# Side-chain replacements in a minibinder for pyruvate formate-lyase-activating enzyme

The target is pyruvate formate-lyase-activating enzyme from Bacillota.

Target sequence: MAEIQGYIHSYESFGAVDGPGVRFVVFVSGCPLRCLYCHNPDTWIKTDGTLTSAEAVVSTICEYKNFIKNGGVTISGGEPLMQPAFCREILLRCKQEGLHTAIDTSGAVPLSTCRDTIDAADLILLDIKDIDAEDCKTLTGQTNENALALLSYCEETKKPVWIRHVLLPGYTLSDEKLHKMGETLASFSCIERVEINPFHKMGEYKWETIDRPYTLKEVSPPSAEDVSHAKEVLRSYGLPL

Starting binder: MDRELTDAELERFARRYLEKGYSARYIAMLIKNALADKDNRAQQAFVRMVFRLLTPEQQREVLAEAGLTYEDLR

Structure prediction before any mutation:
């Protein structure tokens, strides 16, 4: 039998913030983005991860099955959709074990390469980096075209989506951005939740370990008032916050 | 499937979890999620073991972050 393998960065056996309930989170290696606020730049290079079979990953997950039965499994990392066949195999096998499945993705790959993998998940956690295409390219190295195509596909196929968004002063915090985000997302019925994550610098030290400058060093996290305001604006469009 | 885990098994999982060095805030979120899942006895036993293995200072921080008391985790 052909063995499907992929590159693993690490596991989070009891993830509290990566989808509904307590979940086993698989962090794959490899990411096409270079986000200025990346907390895990050690996931950028795929082959820095550990080559692992999908069977071995699922075997590890099953050791935790009793703990995660009401939550499930989330595949995250760098970008899971850079290894679509590997992720799809894990998702399908987890479903056979009765576990809920989710993909935590930026959507930053062509939709044509990952449609079958998206179809295999019960839930998509979609990180919208910046709703403006050119600003998204500045922030991450790519426009948001692929992420929005993924969201549209989820709408067409009635795939549940949770939107995740980093609130970053100087980049995503302005009222113009918040209103554009609200206007754009309001028409999507597949969006079941919107989570606003305030920017923080806890991953800064990892940039030094890969010998890269952290250009957001001088940026302060948003205030509690900033976060409350952003949520209020987005709620005014009917978004589920 | 929901067989009772021995204390040794629970401690092994809890120590493995704590080796990751999670913040008090993150551990608090785990505990809150687990306590909300009232029919998952294995998960609740696990988070009680995690809490028990924390230092007293860590326990105080976690309770404050979670809005819980020591009694909630007995």
């Amino acid at each position: 039998m052909a063995e499907i393998q992929g590159y693993i960065h690490s596991y989070e056996s009891f993830g509290a913030v990566d989808g509904p309930g307590v979940r086993f989170v698989v962090f794959v290696s490899g990411c096409p983005l270079r986000c200025l606020y990346c907390h895990n730049p050690d996931t950028w290079i795929k082959t820095d991860g550990t080559l692992t079979s999908a069977e071995a990953v699922v075997s590890t997950i099953c050791e935790y099955k009793n703990f995660i039965k009401n939550g499930g499994v989330t595949i995250s990392g760098g970008e899971p959709l850079m290894q679509p066949a590997f992720c799809r195999e894990i998702l399908l096998r987890c479903k056979q074990e009765g576990l809920h499945t989710a993909i935590d993705t930026s959507g930053a790959v062509p939709l044509s390469t990952c449609r079958d993998t998206i179809d295999a998940a019960d839930l998509i956690l979609l990180d919208i980096k910046d709703i403006d295409a050119e600003d998204c390219k500045t922030l991450t190295g790519q426009t948001n075209e692929n992420a929005l195509a993924l969201l549209s596909y989820c709408e067409e196929t009635k795939k549940p989506v949770w939107i995740r968004h980093v609130l970053l002063p100087g980049y995503t915090l302005s009222d113009e951005k918040l209103h554009k985000m609200g206007e754009t997302l309001a028409s999507f019925s597949c969006i079941e939740r919107v989570e606003i994550n305030p920017f923080h610098k806890m991953g800064e030290y990892k940039w030094e370990t890969i010998d890269r400058p952290y250009t957001l060093k001088e940026v302060s996290p948003p205030s509690a008032e900033d976060v409350s305001h952003a949520k209020e604006v987005l709620r005014s469009y009917g978004l589920p916050l | 499937m929901d067989r009772e885990l021995t204390d040794a098994e629970l401690e092994r999982f809890a120590r493995r979890y704590l080796e990751k060095g999670y913040s008090a805030r993150y551990i608090a979120m785990l505990i809150k999620n687990a306590l909300a899942d009232k029919d998952n006895r294995a998960q609740q036993a696990f988070v009680r073991m995690v809490f028990r293995l924390l230092t007293p200072e860590q326990q105080r921080e976690v309770l404050a972050e979670a809005g819980l008391t020591y009694e909630d985790l007995r």

All structures and changes in binding described here are computed predictions, and none has been checked by experiment.

## Trial 1: L5R

With the starting binder as the baseline, what does L5R do in its opening loop?

Prediction: The variant comes out behind. Leu5 rests against the target's Phe67, whereas Arg5 has no reliably modelled position. A charged side chain is probably a poor partner for this aromatic ring.

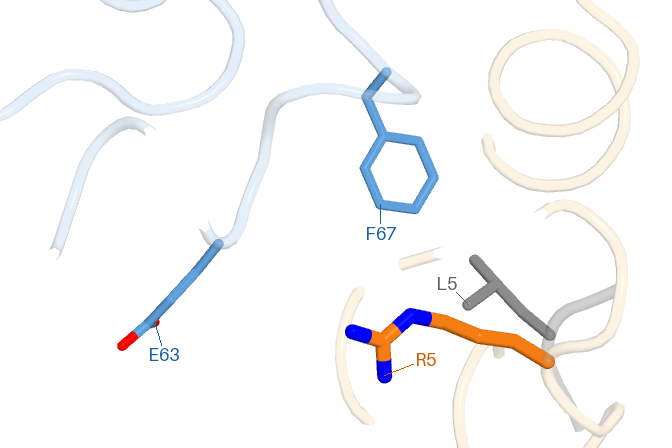
L5R, with the old side chain in gray, the new one in orange, and target residues Glu63 and Phe67 in blue. The close-ups each come from a single predicted structure, whose polar contacts are dashed; the description keeps to bonds found in a majority of the models.

## Trial 2: Q43L

How does Q43L, in the binder's third helix, compare with the baseline?

Prediction: Predicted affinity is far higher. Gln43 touches the target's Val22 and hydrogen-bonds to the backbone of its Phe67. Leu43 gives up that bond but nestles against Phe14, Val22 and Phe67 together. Filling this hydrophobic patch appears to be worth much more than the polar contact. Q43L joins the baseline.

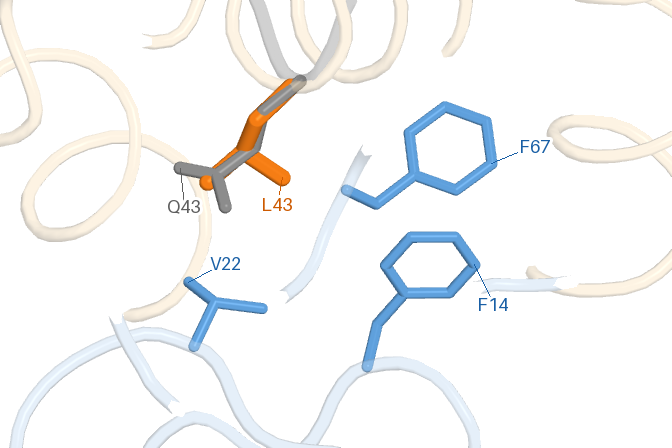
Q43L beside target residues Phe14, Val22 and Phe67.

## Trial 3: L10W/Y22H

What happens with L10W/Y22H, in the first helix and the loop after it?

Prediction: The pair scores below the baseline. Trp10 leans on the target's Phe67, which Leu10 only grazes. His22 keeps tyrosine's hydrogen bond to target Glu12 but loses the packing. Other binder contacts shift too: Lys20 gains a salt bridge to Glu12, for example, while Leu5 leaves Phe67 and Arg16 loses its hydrogen bond to target Tyr64. Neither replacement can be blamed alone.

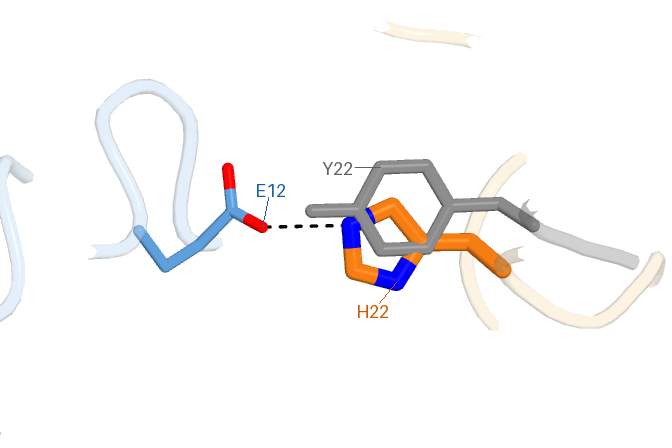
Y22H beside target residue Glu12.

## Trial 4: L5V

What is the effect of L5V in the opening loop?

Prediction: The result is about level, so leucine stays. Val5 still meets the target's Phe67, and binder Leu10 now packs there too. A smaller nonpolar side chain seems sufficient.

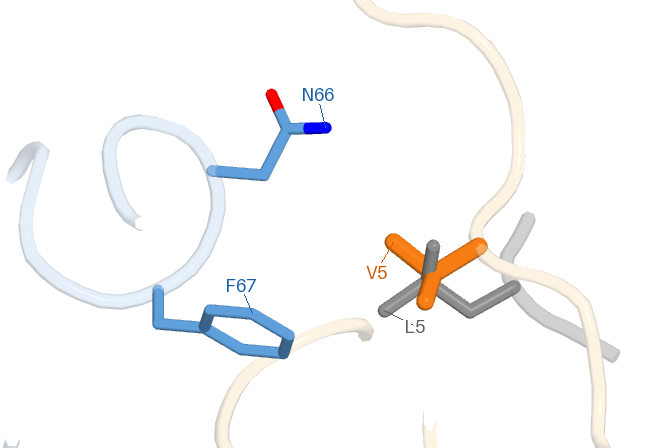
L5V with target residues Asn66 and Phe67.

## Trial 5: L5F/N33T

How does L5F/N33T fare, changing the opening loop and second helix?

Prediction: It comes out ahead. Phe5 keeps leucine's contact with target Phe67 and adds the neighbouring Asn66, while binder Leu10 also settles against Phe67. Asn33's hydrogen bond to the backbone of target Ala16 gives way to Thr33 packing against target Gly21 and Val22. Broader packing may explain the gain, though either replacement could be responsible. Both enter the baseline.

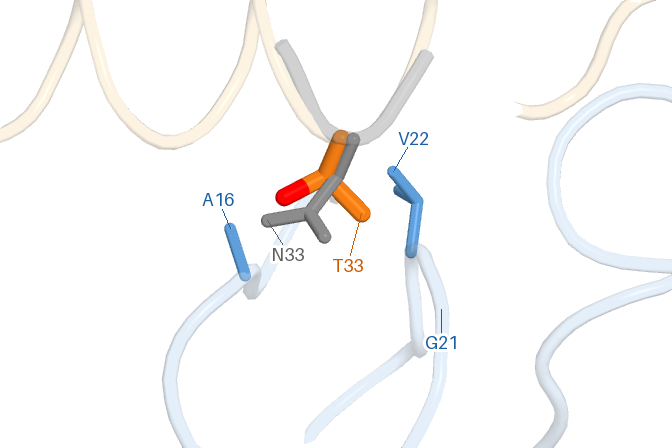
N33T with target residues Ala16, Gly21 and Val22.

## Trial 6: F13L

What does F13L do in the first helix?

Prediction: Predicted affinity is essentially unchanged, and Phe13 stays. Its ring touches the target's Tyr64 and Phe67, while Leu13 reaches only Phe67. Binder Leu30 gains packing and Tyr22 loses some. The ring's contact with Tyr64 appears dispensable.

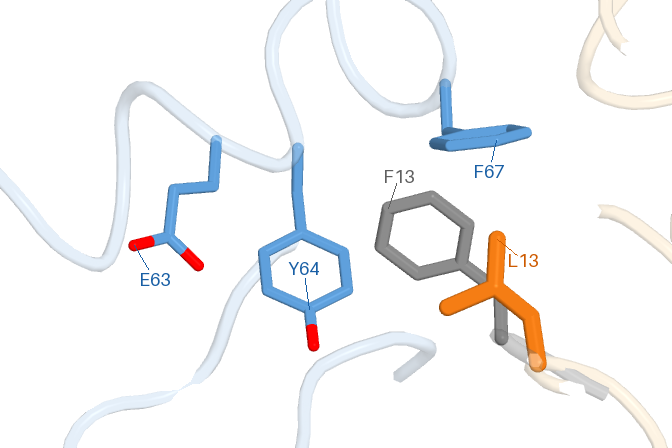
F13L near target residues Glu63, Tyr64 and Phe67.

## Trial 7: D2A/L30A

What follows from D2A/L30A, in the opening loop and second helix?

Prediction: The design falls behind the baseline. Ala2 cannot form Asp2's salt bridge to target Lys69. Ala30 only brushes the target's Phe14 and Val22, against which Leu30 packs. Losing the charge pair, the hydrophobic cover or both could account for the drop.

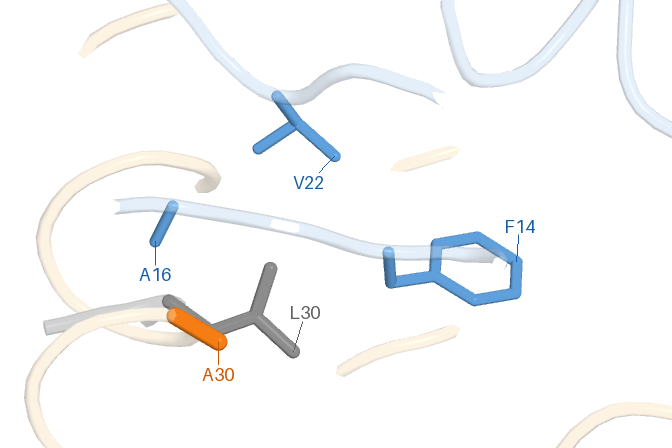
L30A with target residues Phe14, Ala16 and Val22.

## Trial 8: Y26I/L43M

Where does Y26I/L43M, in the second and third helices, stand?

Prediction: It scores below the baseline. Tyr26 lies against the target's Glu12 and Val17, but Ile26 makes no lasting contact. Met43 retains leucine's target partners, Phe14, Val22 and Phe67. The contacts point toward the missing tyrosine, although the more flexible methionine may also carry a cost.

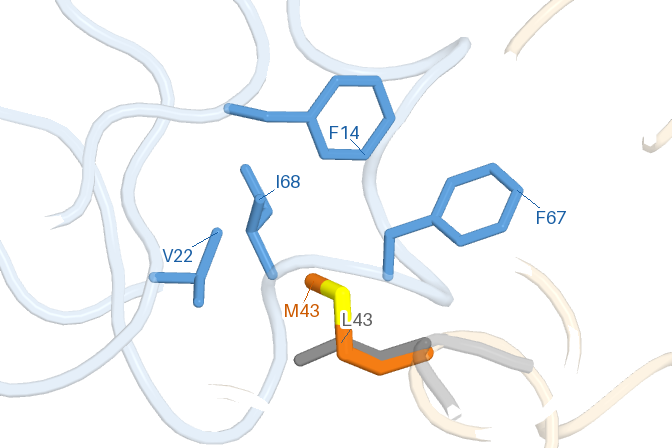
L43M among target residues Phe14, Val22, Phe67 and Ile68.

## Trial 9: M1L

How does the binder respond to M1L at its N-terminus?

Prediction: It scores about the same, and Met1 remains. Methionine skims the target's Asn66, and leucine skims Lys65 and Asn66. Neither seems engaged enough to matter.

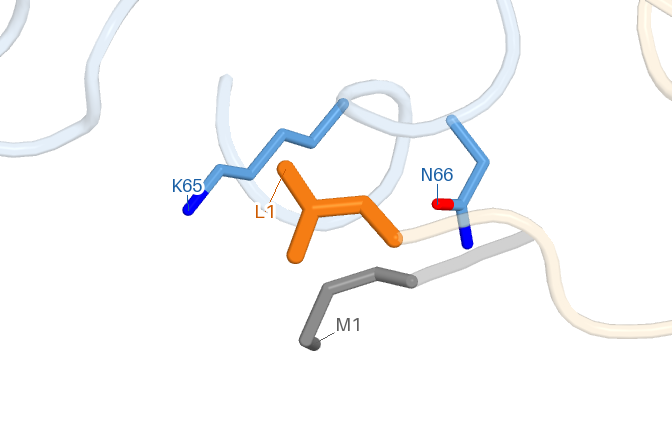
M1L near target residues Lys65 and Asn66.

## Trial 10: A34L

What comes of A34L in the second helix?

Prediction: Predicted affinity is far lower. Leu34 packs against target Val22, which Ala34 hardly reaches, and binder Arg3, Thr33 and Asn40 gain contacts. However, binder Tyr26 and Met29 both lose their packing against target Val17, as does Tyr22 against target Glu12. The added bulk may shift how the helix sits, so that a local gain disrupts the fit farther along.

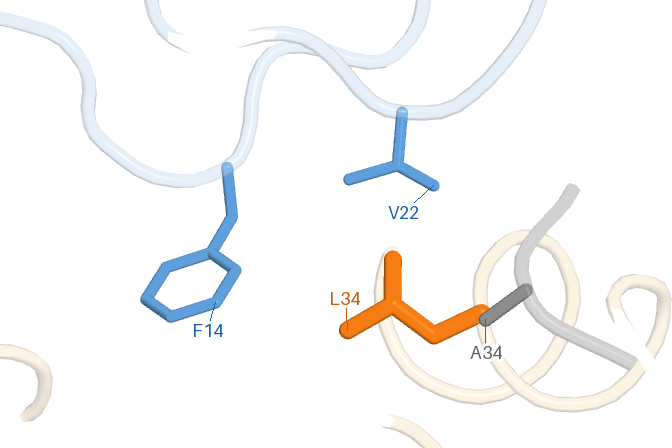
A34L beside target residues Phe14 and Val22.

## Trial 11: M1N/A42F

How does M1N/A42F, at the N-terminus and in the third helix, compare?

Prediction: The pair comes out behind. Phe42 touches the target's Asn66 and Phe67, just as Ala42 does. Asn1 forms a backbone hydrogen bond with Asn66, which Met1 only grazes, and binder Asn40 also bonds to Asn66's backbone. These contacts do not explain the decline.

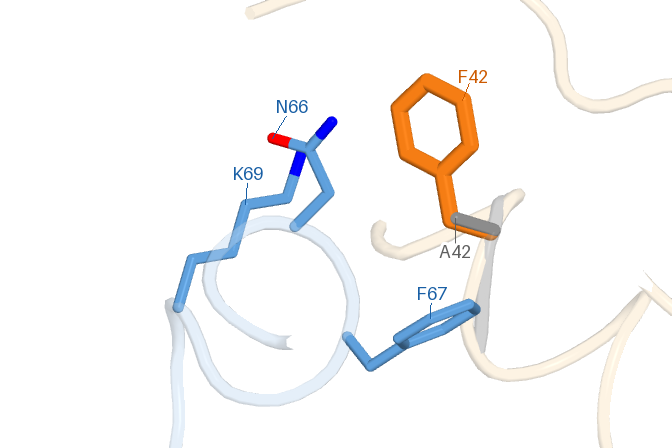
A42F with target residues Asn66, Phe67 and Lys69.

## Trial 12: A42S

What does A42S do at the same third-helix position?

Prediction: It roughly ties with the baseline, which keeps Ala42. Serine preserves the packing against target Asn66 and Phe67, and binder Asn40 adds a hydrogen bond to Asn66's backbone. There seems to be room for a small hydroxyl group.

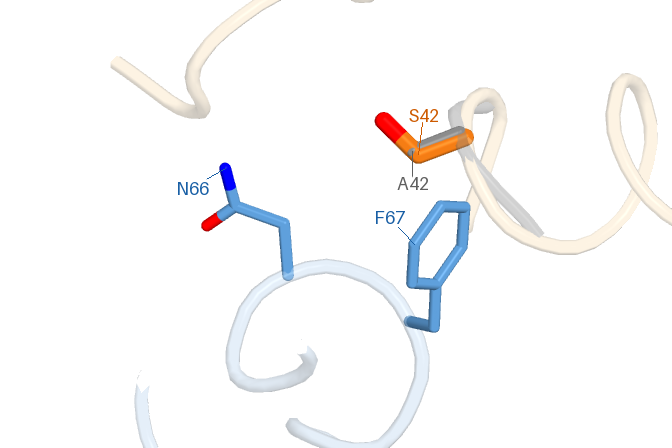
A42S beside target residues Asn66 and Phe67.

## Trial 13: L30V/T33L

What happens when L30V/T33L changes adjacent turns of the second helix?

Prediction: Predicted affinity holds about steady, and neither replacement is kept. Val30 retains little of leucine's contact with target Phe14 and Val22. Leu33 packs against target Ala16 and Val22 instead of Gly21 and Val22, and binder Tyr26 gains packing against Ala16 and a hydrogen bond to its backbone. The gains may offset the loss.

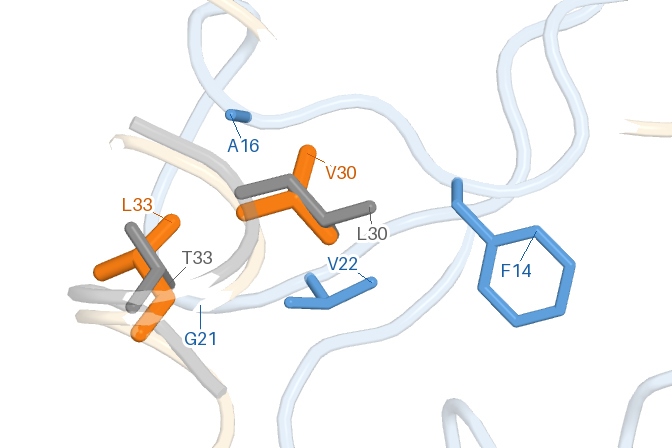
L30V/T33L with target residues Phe14, Ala16, Gly21 and Val22.

## Trial 14: Y17R

How does Y17R fare in the first helix?

Prediction: It comes out about even, so Tyr17 stays. Arg17 keeps tyrosine's contact with target Phe14 and adds packing and a salt bridge with target Glu12. Meanwhile, binder Tyr22 loses its hold on Glu12, and Tyr26 trades packing against target Val17 for hydrogen bonds to the target backbone. Glu12 apparently just exchanges one partner for another.

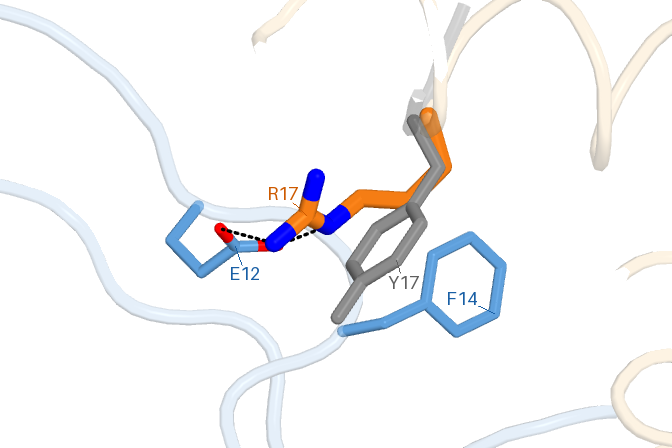
Y17R beside target residues Glu12 and Phe14.

## Trial 15: T33A

What is the effect of T33A in the second helix?

Prediction: There is little difference, and Thr33 is retained. Threonine packs against the target's Gly21 and Val22, while alanine makes only glancing contact with its Ala16 and Val22. Threonine's packing thus seems to add little, suggesting that L5F/N33T benefits from Phe5, from removing Asn33, or from both.

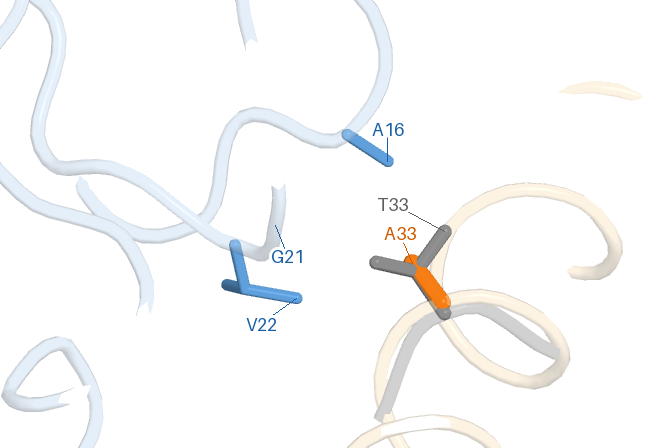
T33A near target residues Ala16, Gly21 and Val22.

## Which design ranks highest?

The binder carrying L5F/N33T/Q43L comes out far ahead of the start in the prediction, and its interface is modelled with confidence.

Final binder: MDREFTDAELERFARRYLEKGYSARYIAMLIKTALADKDNRALQAFVRMVFRLLTPEQQREVLAEAGLTYEDLR

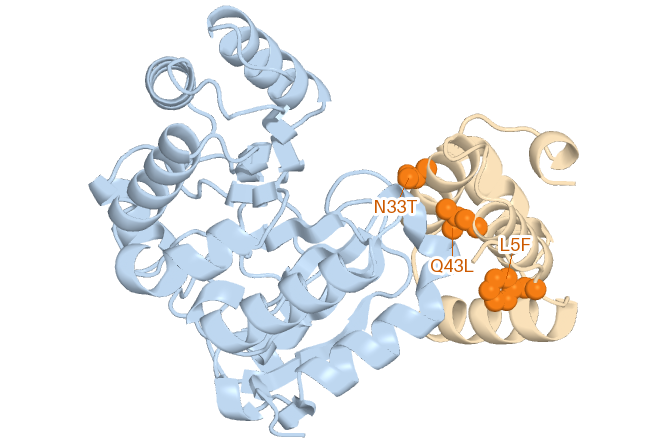
The final complex, with the target in pale blue, the binder in pale orange and the L5F/N33T/Q43L side chains as orange spheres.

## What does this target want from a binder?

Above all, the predictions favor nonpolar cover for the target's Phe14, Val22 and Phe67. Binder Leu43 touches all three and gives the clearest gain, with Leu30 and Phe46 sharing the patch. Binder positions 5 and 13 suit hydrophobic side chains against Phe67, with some freedom in size.

Around this core, binder Tyr26 and Met29 cover target Val17. Polar links join binder Asp2, Arg16, Tyr22 and Asp37 to target Lys69, Tyr64, Glu12 and Asn70, respectively, though their individual worth is untested. On the binder, position 17 accepts tyrosine or arginine, position 33 threonine or alanine, and position 42 alanine or serine.

The predictions disfavor arginine at binder position 5, glutamine at 43 and leucine's bulk at 34. Shrinking Leu30 to alanine, replacing Tyr22 or Tyr26, and placing large rings at 10 or 42 also call for caution, though each loses only as part of a pair. Added contacts are no assurance of higher predicted affinity, especially when they displace existing packing.